# Binding the helical face of YerC/YecD

A histidine sits on a helix of the bacterial TrpR like protein YerC/YecD, beside a tryptophan and among lysines and an arginine. Its ring offers a binder both a flat surface and a hydrogen-bonding partner.

Target sequence: MLKPRQSSCQNLYQALLSMRTPEEISRFCRDLLSKHEIDELSRRWQVACMLAKKIPYTEIERETGLSSATIAKISHWLKRGLGGYKLAIKRLKDKNY

The starting design is a 63-residue minibinder that meets the target with two helices.

Starting sequence: SIKEEIRASLRGLAARANRLARLRTEAEEAGEEGEEKVEQYDEALWGIFDEEEELEDELFELN

Here is the predicted structure of the unmutated complex.
């Protein structure tokens, strides 16, 4: 049996995987997260996508209003994290093409 | 307390990261002349972020 914390994380991941449409994800995320948290996650994702396109930090700061330190941290996760950003970006690019 | 020491370390790391990120932006604006500095600042920033993650994990486990 998984440890309680590890099990609760896995339950959340399975709930996310059960969603089929952006509308379903929107409802689930709004129940789970505050509007501020959703906005913050959306901006972090936007930054990750802009970084993958090699857009300079200075332009990302202007576009998003996020600090250079925040952008650098997202860049760190994009390049040295667990590959989650890279995977999502690749899959969405393949789907759109 | 241990938690207070970790929080103080995190504050120091955050201050260093903010300073380095500003210097990185200045180096990036210099174009080719700043490329070596950008790389140096990125390496330093990534080291700071790795240390922050370790301390954040430790703090989380103490709660």
């Amino acid at each position: 049996m998984l440890k309680p914390r590890q099990s609760s994380c896995q339950n959340l991941y399975q709930a996310l995987l059960s969603m089929r449409t952006p509308e379903e994800i929107s409802r689930f995320c709004r129940d789970l997260l505050s509007k501020h948290e959703i906005d913050e996650l959306s901006r972090r994702w936007q930054v990750a996508c802009m970084l993958a396109k090699k857009i300079p930090y200075t332009e990302i700061e202007r576009e998003t209003g996020l600090s250079s330190a925040t952008i650098a941290k997202i860049s760190h996760w994009l390049k040295r994290g667990l590959g989650g950003y890279k995977l999502a970006i690749k899959r969405l690019k393949d789907k759109n093409y | 307390s241990i938690k207070e020491e970790i929080r103080a370390s995190l504050r120091g790391l955050a201050a260093r990261a903010n300073r380095l990120a500003r210097l990185r932006t200045e180096a990036e604006e210099a174009g080719e002349e700043g490329e070596e500095k950008v790389e140096q600042y990125d390496e330093a920033l990534w080291g700071i972020f790795d240390e922050e993650e370790e301390l954040e994990d430790e703090l989380f486990e103490l709660n």

All structures here are computed, as is the direction of every shift in binding, and no measurement has confirmed them. Each design is compared with the working design, the best so far, and its changes carry forward only where stated.

## The H76 helix and the Y57 patch

Binder F49 rests against target A72, K73 and H76. What does adding a hydroxyl, with F49Y, do?

Result: The change is predicted to impair binding severely. No reliable bound arrangement emerges, so we can only infer that this spot lacks room or a partner for the hydroxyl.

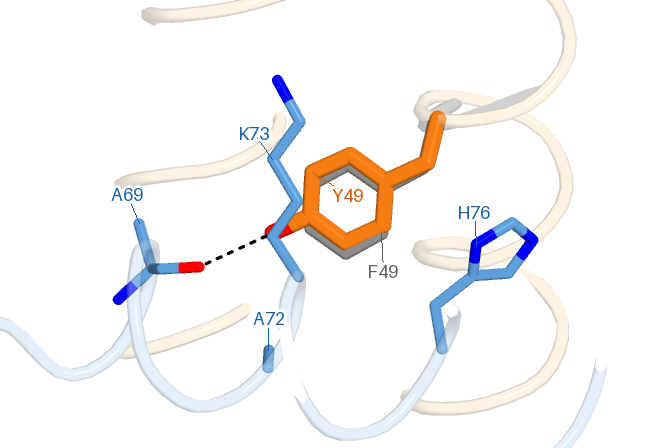
F49Y beside target A69, A72, K73 and H76, with the old side chain gray, the new one orange and target residues blue. In every panel, a dashed line is a polar contact in that particular model; some don't hold up in repeat predictions, and the text doesn't count them.

Binder W46 lies across target H76, K79 and R80. How does W46Q, trading rings for an amide, fare?

Result: Predicted affinity hardly moves. Glutamine touches R80 and hydrogen-bonds to it, perhaps offsetting the lost ring contacts.

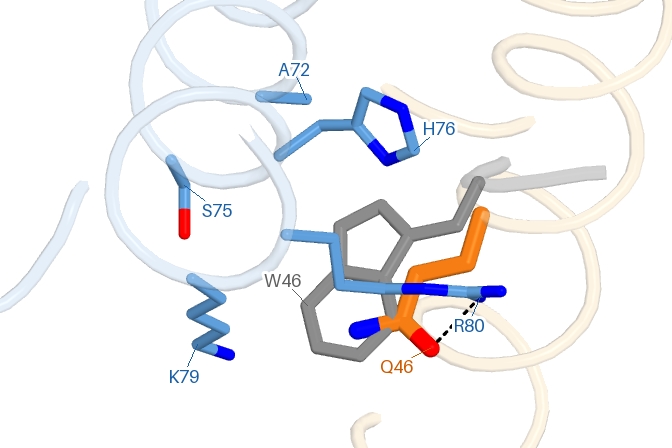
W46Q among target H76, K79 and R80.

Binder R24 leans on target Y57. What follows from R24N?

Result: Expected affinity falls sharply, and the binder cannot be placed with confidence. Asparagine may be too short to cover the tyrosine ring.

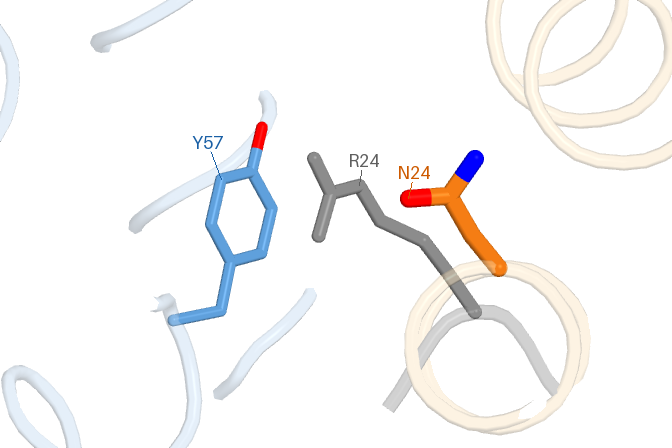
R24N next to target Y57.

Binder A21 sits against target S68 and A69, D50 hydrogen-bonds to target H76, and F60 touches target R5. What if we combine A21F, D50E and F60L?

Result: Together they are predicted to impair binding greatly, leaving no trustworthy complex to inspect. Crowding by the ring at 21 is plausible, but no change is isolated.

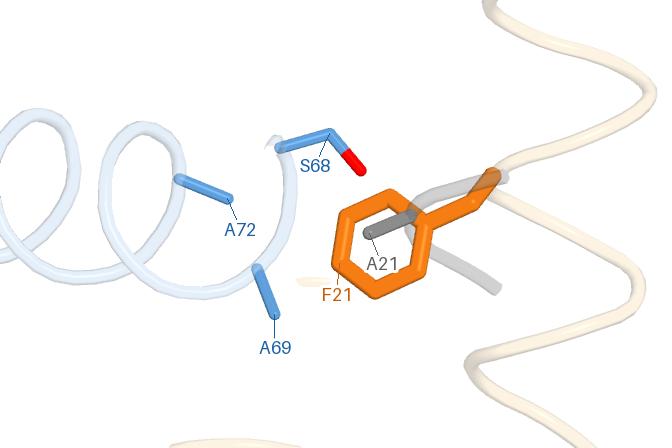
A21F facing target S68, A69 and A72.

Return to binder R24 on target Y57, and to W46 and D50 around target H76. How do R24Y, W46L and D50Q act together?

Result: The set is expected to reduce affinity. Tyrosine still meets Y57, but leucine loses target K79 and glutamine only grazes H76. Binder T25 also loses its hydrogen bonds, and these losses may outweigh a new salt bridge from binder D42 to K79.

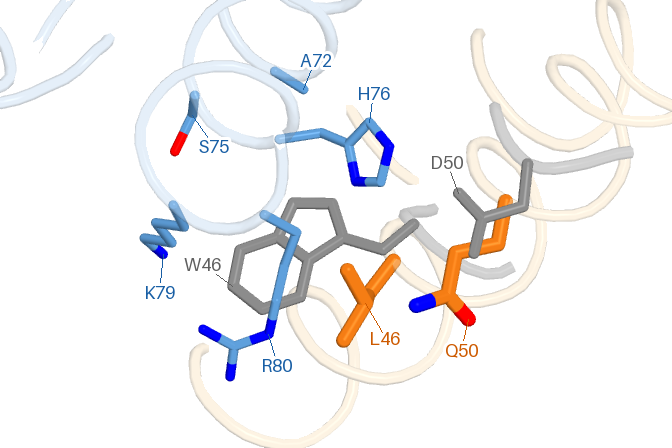
W46L and D50Q near target H76, K79 and R80.

What about W46F, which puts a smaller ring where tryptophan meets target H76, K79 and R80?

Result: This change is predicted to improve binding and enters the working design. Phenylalanine keeps those partners and adds target S75, suggesting that it seats more snugly against the helix.

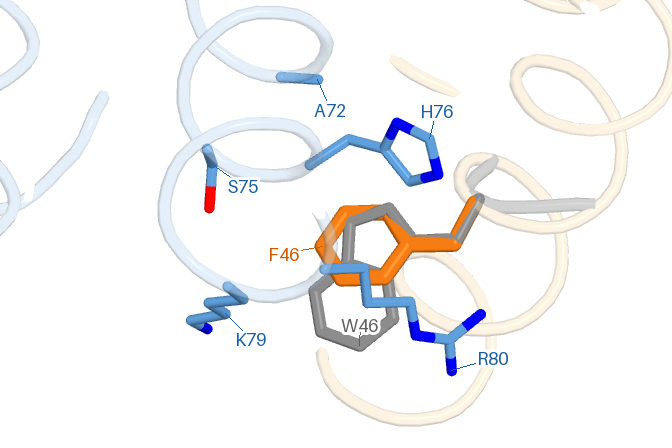
W46F against target S75, H76, K79 and R80.

Binder D50 now has a salt bridge to target R80 alongside its hydrogen bond to H76. Does lengthening it with D50E matter?

Result: Binding is predicted to stay much the same. Glutamate keeps both interactions and also lies against H76, so either acid seems able to reach.

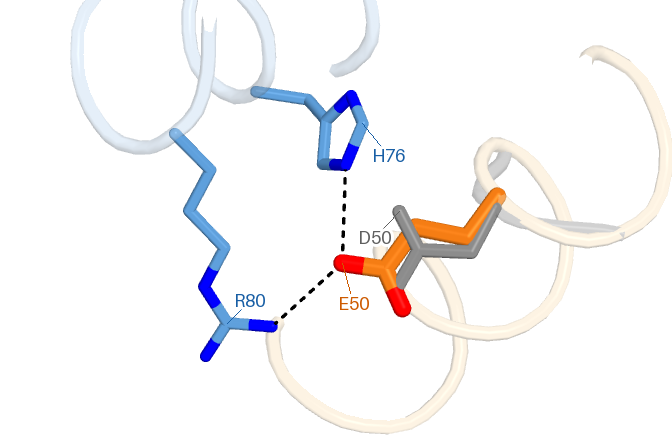
D50E with target H76 and R80.

## The flanks, from R5 to Y57 and A69

Binder F60 has no lasting target contact in this working design. What does a positive charge, F60K, bring?

Result: Lysine is expected to reduce affinity. It finds no lasting partner either, so contacts do not explain the loss, though repulsion from target K3 and R5 is possible.

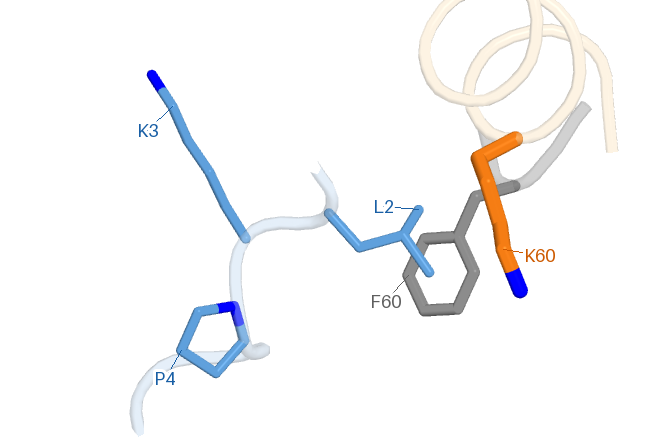
F60K near target L2, K3 and P4.

Binder T25 hydrogen-bonds to target E61, G47 has no regular target partner, and D50 engages target H76 and R80. What comes of T25V, G47A and D50E?

Result: The combination is expected to enhance affinity, and all three changes carry forward. Valine gives up the hydrogen bond to lie against target Y57, while binder E28 loses its bond to target T58. E50 keeps the acid's partners, and A47 stays off the target. Nonpolar contact at 25 and a steadier helix at 47 may both help, but neither is tested alone.

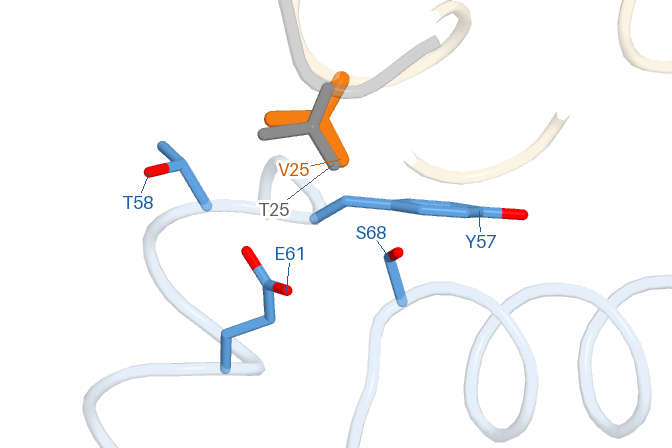
T25V among target Y57, T58, E61 and S68.

Binder A21 presents just a methyl group to target S68 and A69. How is A21T received?

Result: Predicted binding weakens. Threonine touches the same residues, but binder E28 no longer rests on target Y57, so the branched side chain may be nudging the helix away.

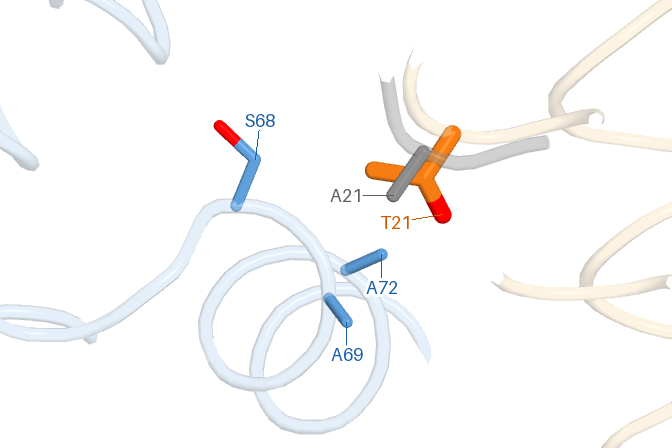
A21T opposite target S68, A69 and A72.

Binder A17 skims target A69, A21 meets target S68 and A69, and N63 brushes target R5. What do A17R, A21I and N63Q do?

Result: A large drop in affinity is expected. Isoleucine additionally reaches target A72, while the other new residues hold no contact. Binder E52 loses its salt bridge to target K73 and E28 slips off target Y57, which would fit bulk at 21 acting as a wedge.

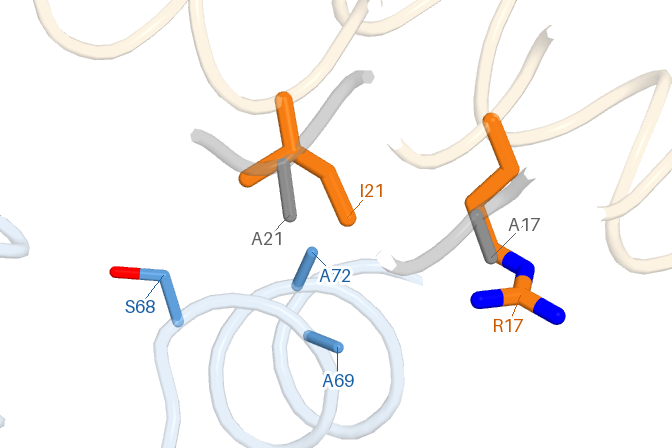
A21I and A17R by target S68, A69 and A72.

## The central face and the R5 edge

Binder A17 and L45 lightly touch target A69 and A72 respectively, and F46 covers target S75, H76, K79 and R80. Where do A17V, L45I and F46L lead?

Result: They are predicted to impair binding heavily. Valine settles on A69, but leucine retains only R80. Binder E50 lets go of H76, and binder E53 leaves target W77 to bond with that histidine. Losing the ring may unsettle this cluster, though the other changes could contribute.

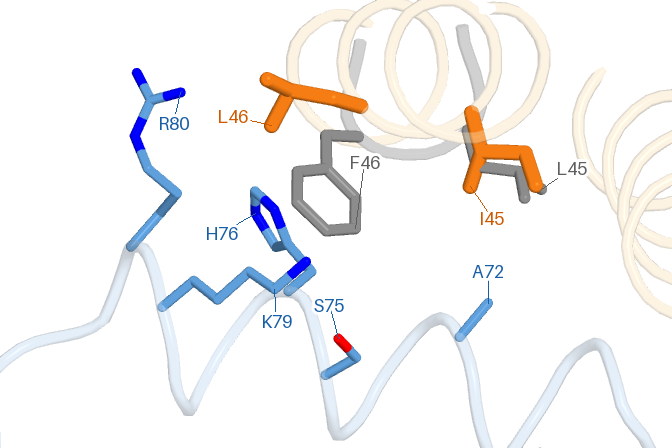
F46L and L45I beside target A72, H76 and R80.

In the present working design, binder F60 lies against target R5. What is the effect of F60Y?

Result: Expected affinity is essentially unchanged. Tyrosine keeps the contact, and this edge probably has space for a hydroxyl.

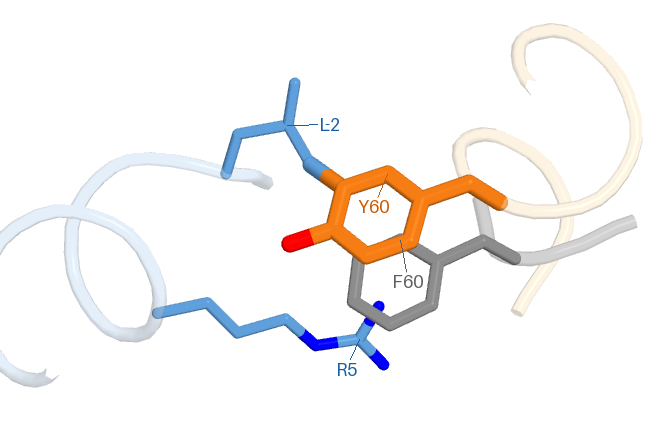
F60Y with target L2 and R5.

Binder E29 grazes target T58, while binder F60 touches target R5 and the binder's own E61 forms a salt bridge with it. What about E29Q, F60W and E61Q?

Result: No clear difference in binding is predicted. Q29 stays marginal, tryptophan rests on R5, and the salt bridge disappears. The bridge may be worth little, or the larger ring may compensate.

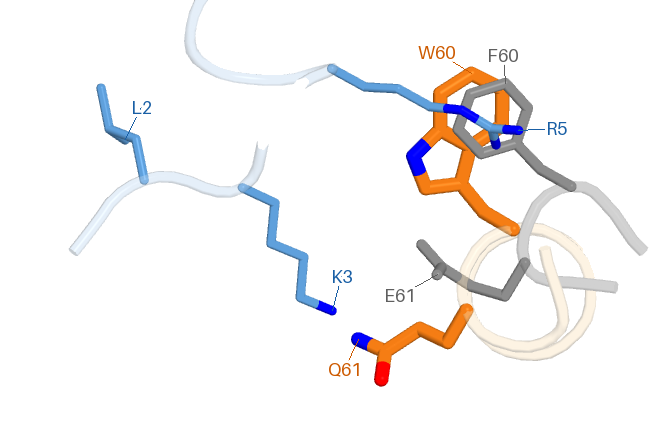
Binder F60W and E61Q near target L2, K3 and R5.

## Around P56 and Y57

Binder E28 lies along target P56 and Y57 and hydrogen-bonds to the Y57 backbone. What happens with E28N?

Result: The change is expected to reduce affinity. Asparagine keeps only a faint touch on P56, probably lacking the reach to meet the backbone.

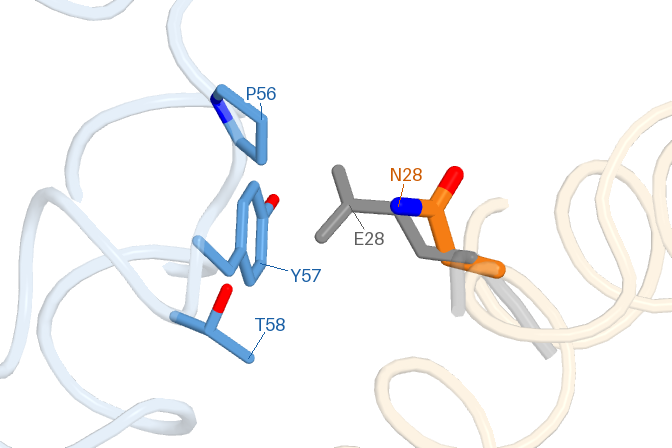
E28N at target P56, Y57 and T58.

Take binder A17 at the fringe of target A69, E28 on target P56 and Y57, and F46 over the target's H76 helix. How do A17L, E28D and F46L fare?

Result: Binding is predicted to suffer greatly. L17 meets A69, and aspartate keeps the backbone bond but not the packing. L46 scarcely reaches H76 and R80, and binder E50 again releases H76. Thinner contact at both patches is the likely cost.

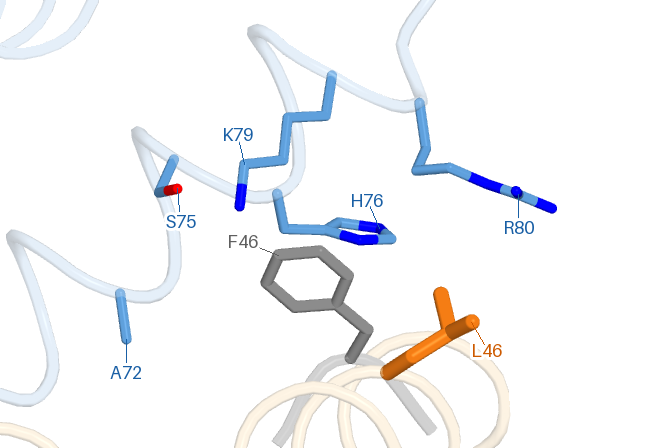
F46L over target S75, H76, K79 and R80.

Binder N18 only brushes target A69, as D42 does target Y57 and K79, while E53 rests on target W77. What do N18L, D42Y and E53M produce?

Result: This design is expected to reduce affinity steeply. The binder shifts, with tyrosine contacting target Y57, S68, I71 and A72 and bonding to target E61. Methionine meets H76 and W77, and leucine has no steady partner. Binder A21 and R24 lose their original contacts, and the new ones apparently cannot replace them.

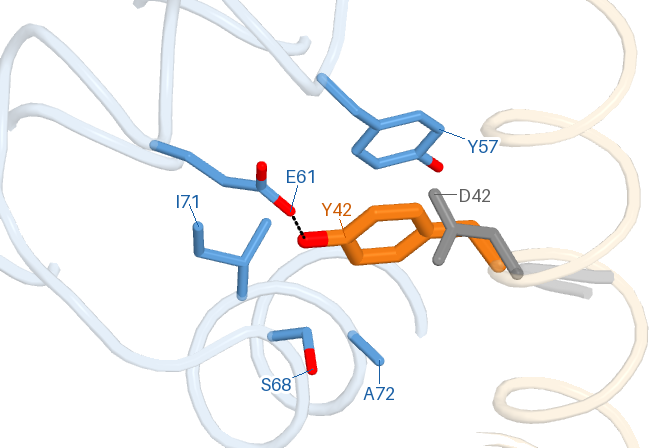
D42Y, with the old binder laid onto the new pose, among target Y57, E61, S68, I71 and A72.

## The arginines R5 and R80

Binder F60 sets its ring against target R5. What if F60E offers an acid instead?

Result: Predicted affinity stays about level. A salt bridge to R5 forms while binder E53 loses target W77, possibly an even trade.

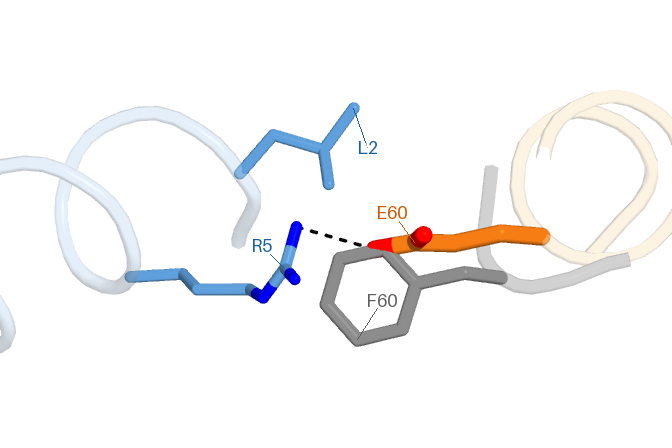
F60E beside target L2 and R5.

Binder E50 touches and hydrogen-bonds to target H76 and pairs with target R80. What does reverting it with E50D do?

Result: Little change in binding is expected. Aspartate keeps only the H76 hydrogen bond, suggesting that glutamate's other contacts add little.

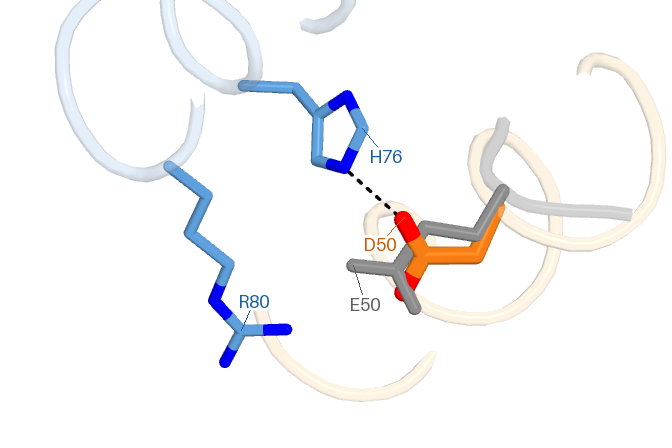
E50D facing target H76 and R80.

## What the target wants

The best design overall carries T25V, W46F, G47A and D50E, and is predicted to bind far better than the start, with a confidently modelled interface.

Final sequence: SIKEEIRASLRGLAARANRLARLRVEAEEAGEEGEEKVEQYDEALFAIFEEEEELEDELFELN

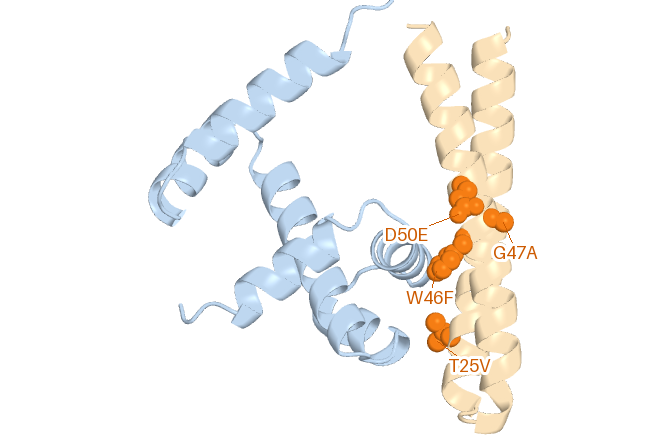
The whole final complex, with the target pale blue, the binder pale orange and side chains that differ from the start as orange spheres.

Around target H76, the predictions favor phenylalanine at binder positions 46 and 49, with an acid of either length at 50 to bond to the histidine. Binder E52 and E53 extend this patch to target K73 and W77, though neither is tested alone. Around target Y57, they favor long side chains, arginine at binder 24 and glutamate at 28. Valine at 25 is favored in company with alanine at 47, and position 21 does best as a small alanine against target S68 and A69.

The predictions argue against a hydroxyl on the ring at 49, extra bulk at 21, and asparagine at 24 or 28. Leucine at 46 is suspect, although it appears only alongside other changes. Position 60, by target R5, is more forgiving, accepting aromatic rings or glutamate, but lysine there is predicted to impair binding.